Side-chain changes in an antibody Fv designed against a rhodanese-like domain protein

The target was a bacterial rhodanese-like domain protein, modelled with this sequence: MKTIDLAALRAALASSGAAMLLEALPERYFREGHLPGAVHFPHDNVAARAAAVLPDRRARIVVYCASDTCKNSHQAAEELVRLGYEDVAVFVGGKKEWLAAGLPLETEVR

The starting Fv, its heavy (H:) and light (L:) chains each numbered sequentially, was: VH: EVQLVQSGAEVKKPGESLKISCKGSGYTFTSYTIGWVRQMPGKGLEWMGDINLVLSLITYSEKFKVQVTISADKSISTAYLQWSSLKASDTAMYYCARGPEIFDPDEPLFFTYWGQGTLVTVSS VL: DIVMTQTPLSLSVTPGQPASISCRSSQSDPSIDLSGYLHWYLQKPGQSPQLLIYKASNRFSGVPDRFSGSGSGTDFTLKISRVEAEDVGVYYCSQDYSSSITFGQGTKVEIK

Computed backbone of the complex, before any changes:
Amino acid sequence: MKTIDLAALRAALASSGAAMLLEALPERYFREGHLPGAVHFPHDNVAARAAAVLPDRRARIVVYCASDTCKNSHQAAEELVRLGYEDVAVFVGGKKEWLAAGLPLETEVR
Amino acid sequence: EVQLVQSGAEVKKPGESLKISCKGSGYTFTSYTIGWVRQMPGKGLEWMGDINLVLSLITYSEKFKVQVTISADKSISTAYLQWSSLKASDTAMYYCARGPEIFDPDEPLFFTYWGQGTLVTVSS
Amino acid sequence: DIVMTQTPLSLSVTPGQPASISCRSSQSDPSIDLSGYLHWYLQKPGQSPQLLIYKASNRFSGVPDRFSGSGSGTDFTLKISRVEAEDVGVYYCSQDYSSSITFGQGTKVEIK
């Protein structure tokens, strides 16, 4: 599974044609606070949600969850790859690494 | 042994402030979420909100968002529920409850251990 | 948000007989399976709630095997294979799929 570190993630989010950033946690944790611009994308309904949320299989996709011990992001990313998504990476450090770097969260639902 | 011990029963008048407490022991307090649940006399359970002690993030029920303040003092393993101005309609039993470990990778929020409850009576 | 509806609201059971409690969600999206977010609690008379079943079918530590949970999608059932005197109390289902945790109205179980 392809991974992306914090510096590369921030660069990807700042670029034109920015990556689709997906949070693979239950909705309650998403509303608690999520990375700016993230879309709620729980790992347990990937196949059912993917077509509506990610219509372009060539889109650059980054998936994250709570921390480097959280399996949800890897599970969601592996399912997306199985479904034919071509450019999927995991931000392994997740919400914990983002907060440890002093970066803000959003609480607005998208 | 995991324990959540709440402060004692309170009898208050409308307009008074109140802060009730929930002290956790027998586990790493700062690795969990603590939720608050109201039970009005003869009624069911209502979630009020919770505090994620790993990330220091607080989530409120929309119903209770402007009614109460949730907080914690990590140094004494204690969570708090606070009113600035009580109403008679705040008369209820208030429970604190602990969720699963926050960084257990896929656990939803279900309340594994509960405090004994704090009865708050607000009357003139 | 998501309303959890329990039936029946009250149940009177002869000791040793089975009991069954239904919990249904107002969530209508067919792509959403609430089984990962559906939990059951028991509040015995004069006591705090206690967790019985999490994620629809998993018994919490120390819960007797006469309790079982089942269901998927939006419809869930708690079963007690042989009701005992200590099973008296109010049973609540809950969901945490949405950011707003909600409980069912409760089902009072008593011995007749």

All structures and effects on binding were predicted by computation, and none was measured.

The first mutant, H:D104→G in CDR-H3, improved predicted binding and became the parent, the design on which further changes were built. The starting Fv could not be placed reliably on the target, whereas the mutant took up a defined position with the glycine just grazing target T69. Since glycine contributed so little contact, the benefit probably came from removing a poorly accommodated carboxylate or from freeing the loop backbone.

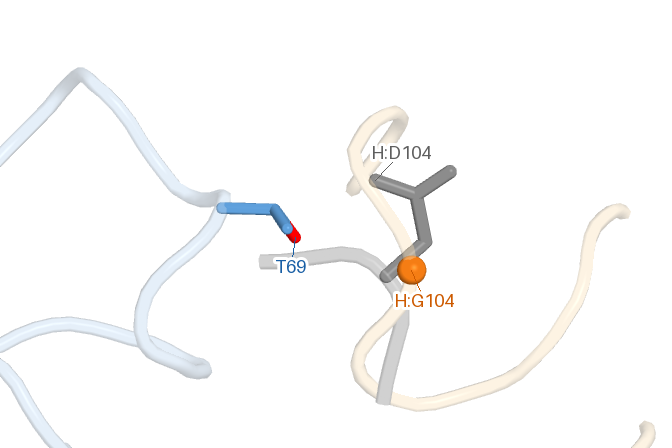
H:D104→G near target T69, with the earlier binder laid onto the new pose, the old side chain in gray, the new residue in orange and the target in blue. Each close-up shows one of several predicted models, with close polar atoms joined by dashes; the discussion ignores those that don't recur across predictions.

In CDR-H2, H:L55→I reduced predicted binding and was discarded. The leucine had made only glancing contact with target E32 and L99, yet with isoleucine the complex no longer had a dependable arrangement. Branching next to the backbone may have disturbed the loop, but such light contacts did not explain the result.

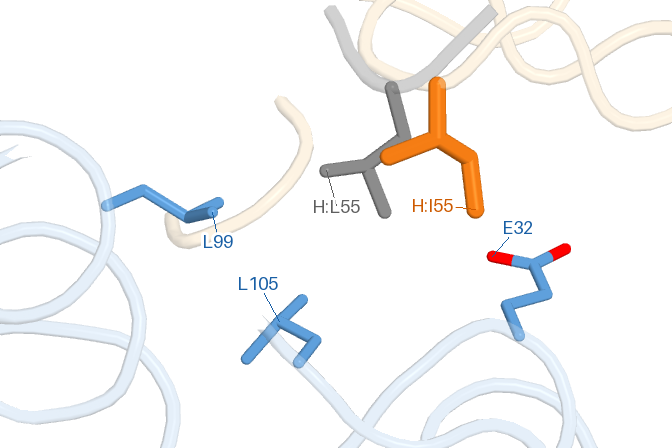
H:L55→I beside target E32, L99 and L105.

The predicted effect of H:D50→L, also in CDR-H2, was negative. The parent's aspartate formed a salt bridge with target R28, while lying close to the like charge of target E32. Leucine removed both the attraction and the possible repulsion, and the binding mode became uncertain. This suggested that pairing with the arginine outweighed the cost of the neighbouring acid.

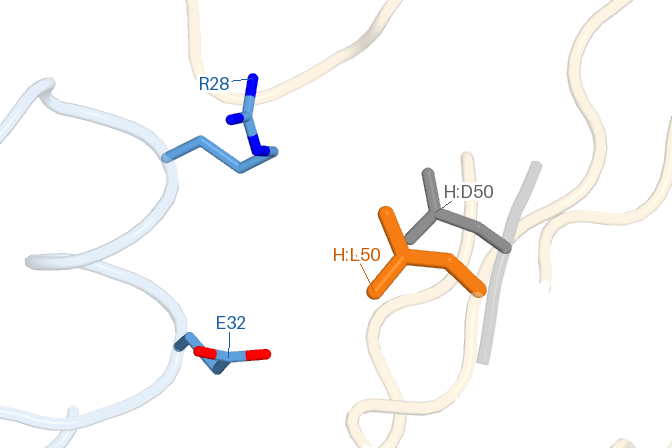
H:D50→L with target R28 and E32.

Lengthening an acidic side chain in CDR-L3, L:D96→E, left predicted binding essentially unchanged, and the parent was retained. Aspartate had hydrogen-bonded to target Y29, while glutamate only brushed target R28. That hydrogen bond therefore seemed to contribute little.

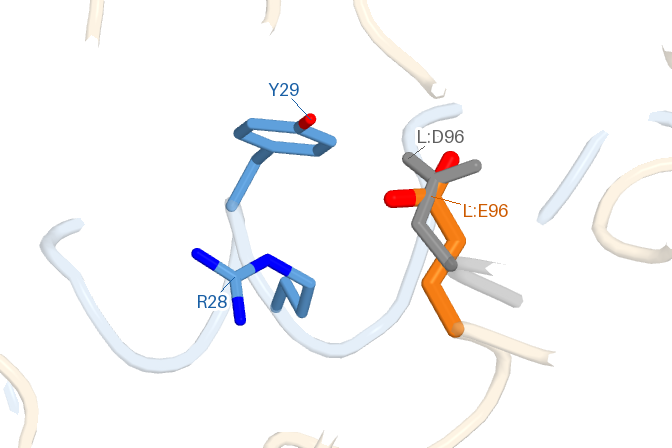
L:D96→E near target R28 and Y29.

With L:Y37→D in CDR-L1, predicted binding was reduced. The tyrosine had rested against target P26, a favourable pairing of an aromatic ring with the nonpolar ring of proline. A short, charged aspartate offered no equivalent surface, which may be why this mutant could not be positioned with any certainty. The tyrosine stayed.

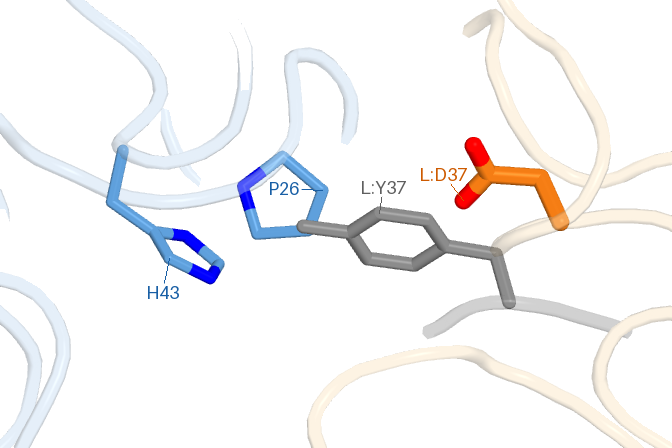
L:Y37→D with target P26 and H43.

The CDR-H3 change H:F103→N had a negative predicted effect and was dropped. Phenylalanine had packed against target A66, K95, K96 and L99, with a backbone hydrogen bond to target S67; with asparagine, no reliable complex emerged. Lysines have long hydrocarbon stems beneath their charges, so this patch probably acted as a nonpolar seat that a small amide could not fill.

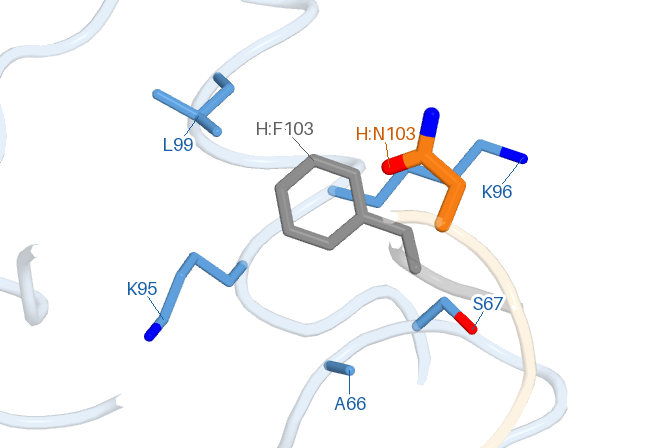
H:F103→N among target A66, S67, K95, K96 and L99.

Predicted binding improved with L:S99→V in CDR-L3, and this mutant became the parent. Valine preserved the serine's backbone hydrogen bond to target R28 and added packing against target E27 and R31, plausibly by covering the aliphatic parts of these helical residues. Elsewhere, L:D33 gained a backbone hydrogen bond to target D44, and L:Y37 gained contact with target Y29 and a hydrogen bond to target N72. Backbone hydrogen bonds from H:F103 to target S67 and from H:E107 to target Y29 were lost, so the benefit may also have reflected a wider adjustment.

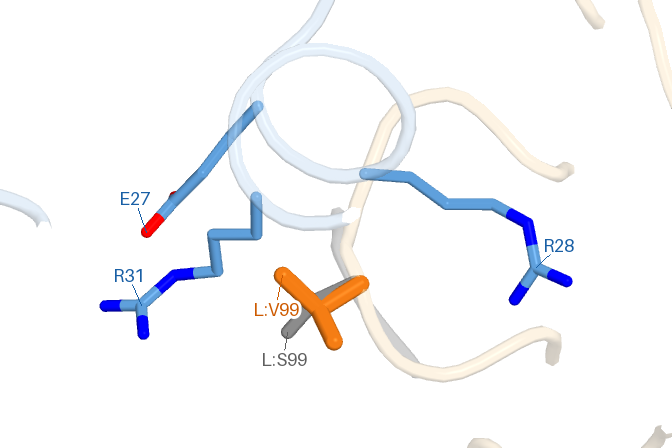
L:S99→V against target E27, R28 and R31.

At the adjacent position, L:S98→G made no appreciable difference to predicted binding, and the parent stood. Serine and glycine each lay at the very edge of contact with target R28, so the hydroxyl appeared dispensable. The backbone hydrogen bond between H:F103 and target S67 returned without evident benefit.

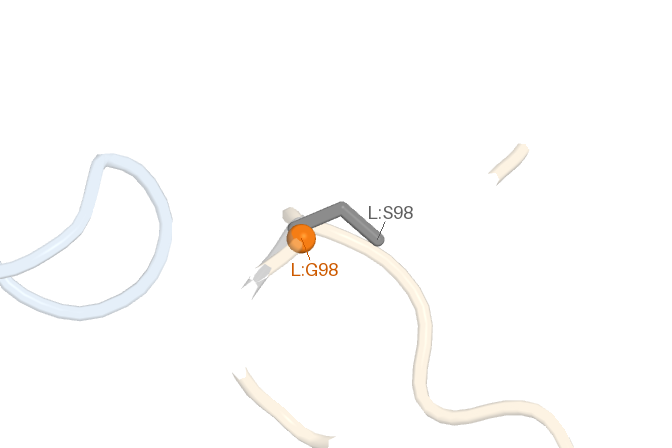
L:S98→G, with no target residue close enough to be drawn.

Placing an aromatic residue in CDR-H3 through H:E107→Y reduced predicted binding. Glutamate had lain against target A66, whereas tyrosine met target L25 and Y29. H:P108 also reached target Y29, and H:F103 regained its bond to target S67. However, L:Y37 lost its contacts with target Y29 and N72, and L:Y97 lost a hydrogen bond to target D44. The bulky ring seemed to gain its contacts at the light chain's expense, and it was not kept.

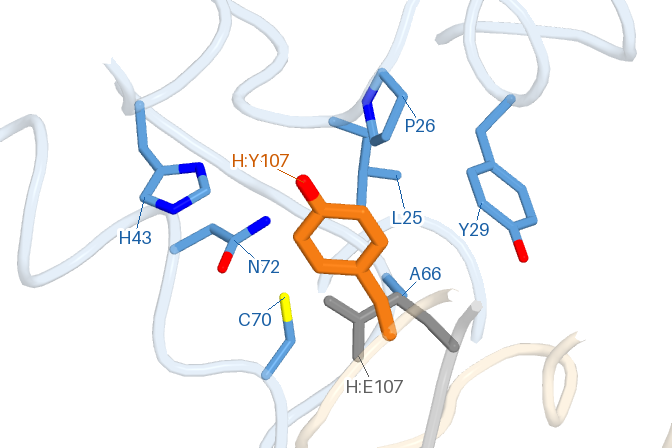
H:E107→Y surrounded by target residues including L25, Y29, A66 and N72.

In CDR-H1, H:T33→Y had a positive predicted effect and was carried forward. Threonine had made no consistent contact, but tyrosine was long enough to pack against target Y29 and E32 and to hydrogen-bond to the latter. H:N52 also came to pack against and hydrogen-bond to target E32, and H:F103 recovered its bond to target S67. These gains apparently outweighed the loss of backbone hydrogen bonds from H:L109 to target Y29 and from L:D33 to target D44, and of the contact between L:Y37 and target Y29.

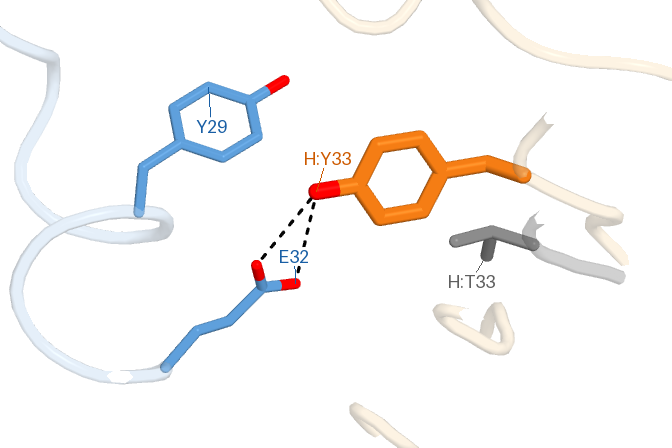
H:T33→Y beside target Y29 and E32.

The mutant H:D50→E was predicted to bind about as well as the parent and was not adopted. Either acid formed the salt bridge with target R28, and an added backbone hydrogen bond from L:S98 to that arginine brought no clear advantage. Taken with the earlier leucine mutant, this implied that negative charge mattered more here than exact length.

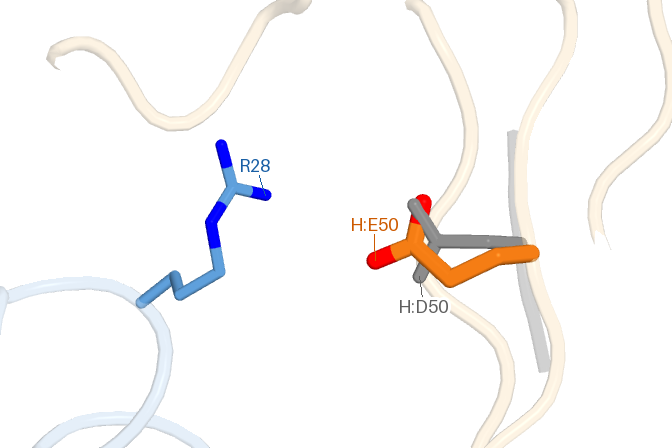
H:D50→E with target R28.

Predicted binding was reduced by H:Y33→R, so the tyrosine remained. Arginine still packed against target Y29 and replaced the hydrogen bond to target E32 with a salt bridge, but it also brought a positive charge close to target R28. In addition, H:D50 now sat near the like charge of target E32, and H:P105 lost contact with target T69. With opposite charges so close together on the target helix, a neutral hydrogen-bonding ring was probably the better match.

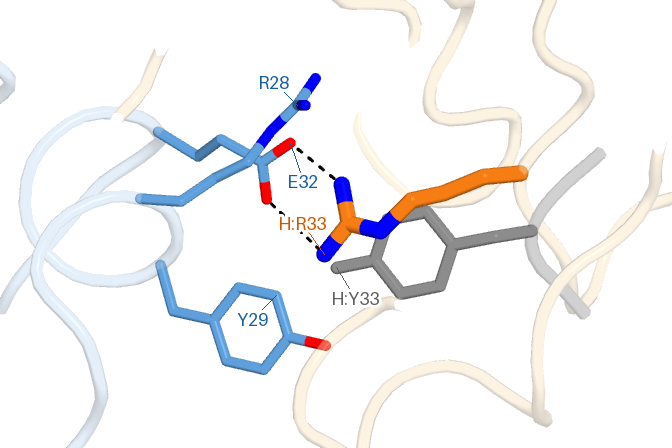
H:Y33→R with target R28, Y29 and E32.

The double change H:L57→R + L:S98→G improved predicted binding and gave the next parent. In CDR-H2, the leucine had packed against target E32, while arginine only skimmed target E32 and T107. In CDR-L3, glycine lightly touched target R28, where serine had lacked a persistent contact. H:L55 settled against target L99 and L105, a hydrophobic gain that may explain the result, although H:D50 moved close to target E32. The glycine alone had been neutral in an earlier parent, but the arginine was never tested alone, so the improvement could be assigned only to the pair.

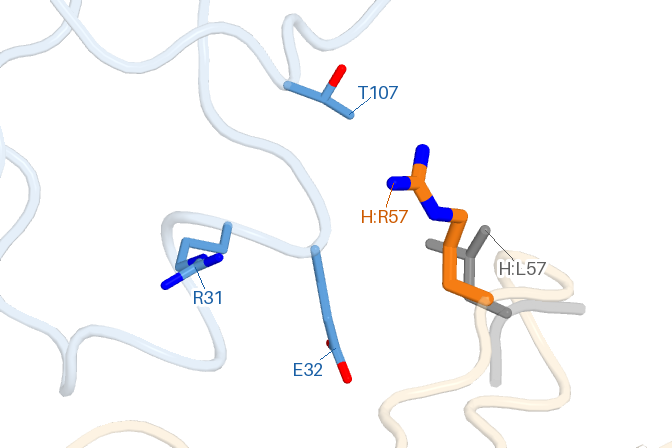
H:L57→R near target R31, E32 and T107.

For L:Y97→R in CDR-L3, the predicted effect was positive, and the change was retained. Tyrosine had scarcely reached target D44 in this parent, whereas arginine lay against it and formed a salt bridge. Pairing this loop aspartate with a long, positively charged side chain probably more than compensated for the hydrogen bond that L:Y37 ceased to make with it.

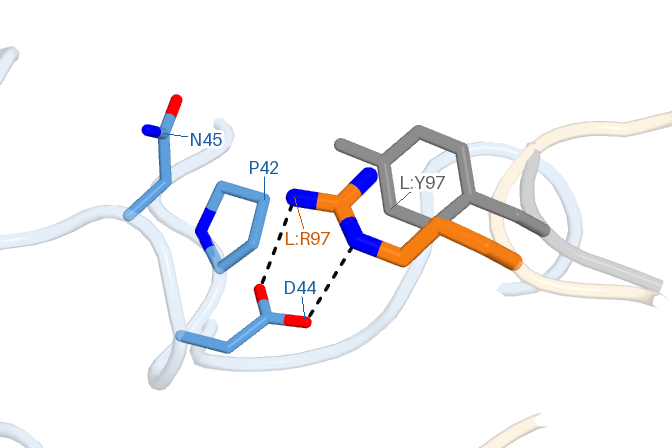
L:Y97→R beside target P42, D44 and N45.

Enlarging a CDR-H2 side chain with H:L55→F reduced predicted binding. Phenylalanine kept the leucine's contacts with target E32, L99 and L105 and extended to target K95, so the contacts alone did not account for the decline. As isoleucine had also been unfavourable, the position seemed to depend on the particular shape of leucine, which was kept.

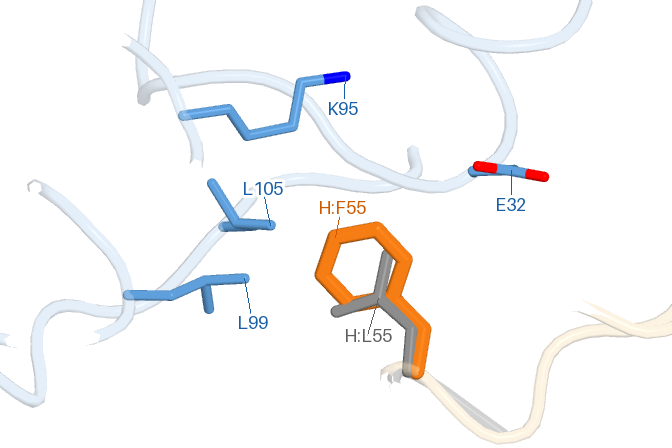
H:L55→F among target E32, K95, L99 and L105.

Further along that loop, H:T59→H had a negative predicted effect and was set aside. Threonine had simply packed against target R28. Histidine hydrogen-bonded to both the backbone and side chain of that arginine and packed against it and target E32, while H:D50 no longer lay close to target E32. Against these apparent gains, H:E107 lost contact with target P26, as did L:V99 with target R28. The larger ring may have displaced packing that was worth more than its new bonds.

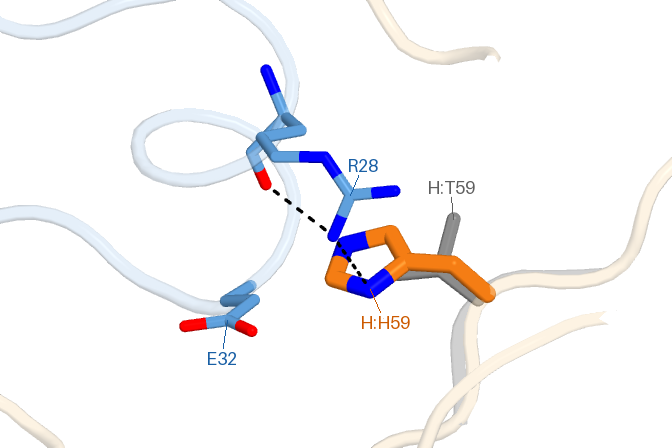
H:T59→H with target R28 and E32.

After H:E107→V in CDR-H3, predicted binding was much the same, and the glutamate stayed. Both residues packed against target L25 and P26 and made a backbone hydrogen bond to target Y29. Valine added packing against target Y29, while H:T59 lost its contact with target R28. Charge thus appeared unnecessary at this position, although the earlier tyrosine suggested a limit on bulk.

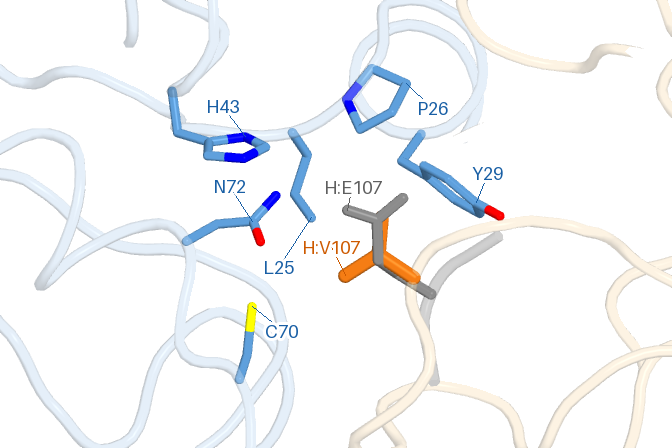
H:E107→V near target residues including L25, P26 and Y29.

The best design overall carried H:T33→Y + H:L57→R + H:D104→G + L:Y97→R + L:S98→G + L:S99→V. Its predicted binding was greatly improved over the start, and its interface was modelled with confidence.

Its sequence was: VH: EVQLVQSGAEVKKPGESLKISCKGSGYTFTSYYIGWVRQMPGKGLEWMGDINLVLSRITYSEKFKVQVTISADKSISTAYLQWSSLKASDTAMYYCARGPEIFGPDEPLFFTYWGQGTLVTVSS VL: DIVMTQTPLSLSVTPGQPASISCRSSQSDPSIDLSGYLHWYLQKPGQSPQLLIYKASNRFSGVPDRFSGSGSGTDFTLKISRVEAEDVGVYYCSQDRGVSITFGQGTKVEIK

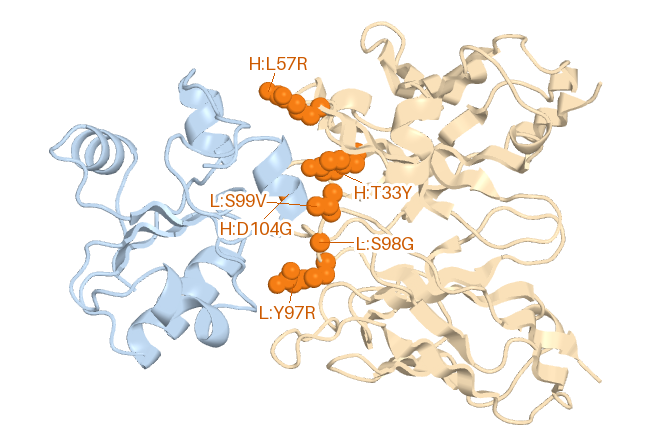
The whole final complex, with the target in pale blue, the binder in pale orange and the side chains that differ from the start as orange spheres.

Taken together, the predictions favoured a binder that surrounded the helical stretch from target E27 to E32. Target R28 called for an acid at position H:50, either aspartate or glutamate, and was further held by packing from H:T59, H:L109 and L:V99 and by backbone hydrogen bonds from CDR-L3. Target Y29 and E32 were best served by a neutral aromatic donor, H:Y33, supported by H:N52, while a small nonpolar side chain at L:99 covered target E27 and R31. Around this centre, the models favoured phenylalanine at H:103 against target A66, K95, K96 and L99, leucine at H:55 against target L99 and L105, tyrosine at L:37 against target P26, and arginine at L:97 opposite target D44. Glycine was preferred to aspartate at H:104, and H:R57 and L:G98 were favoured as a pair.

The predictions argued against removing the acid that faced target R28, placing a positive charge beside that arginine at H:33, or exchanging the aromatic residues at H:103 and L:37 for small polar ones. They also disfavoured isoleucine at H:55 and larger rings at H:55, H:59 and H:107, where additional local contacts came with reduced predicted binding.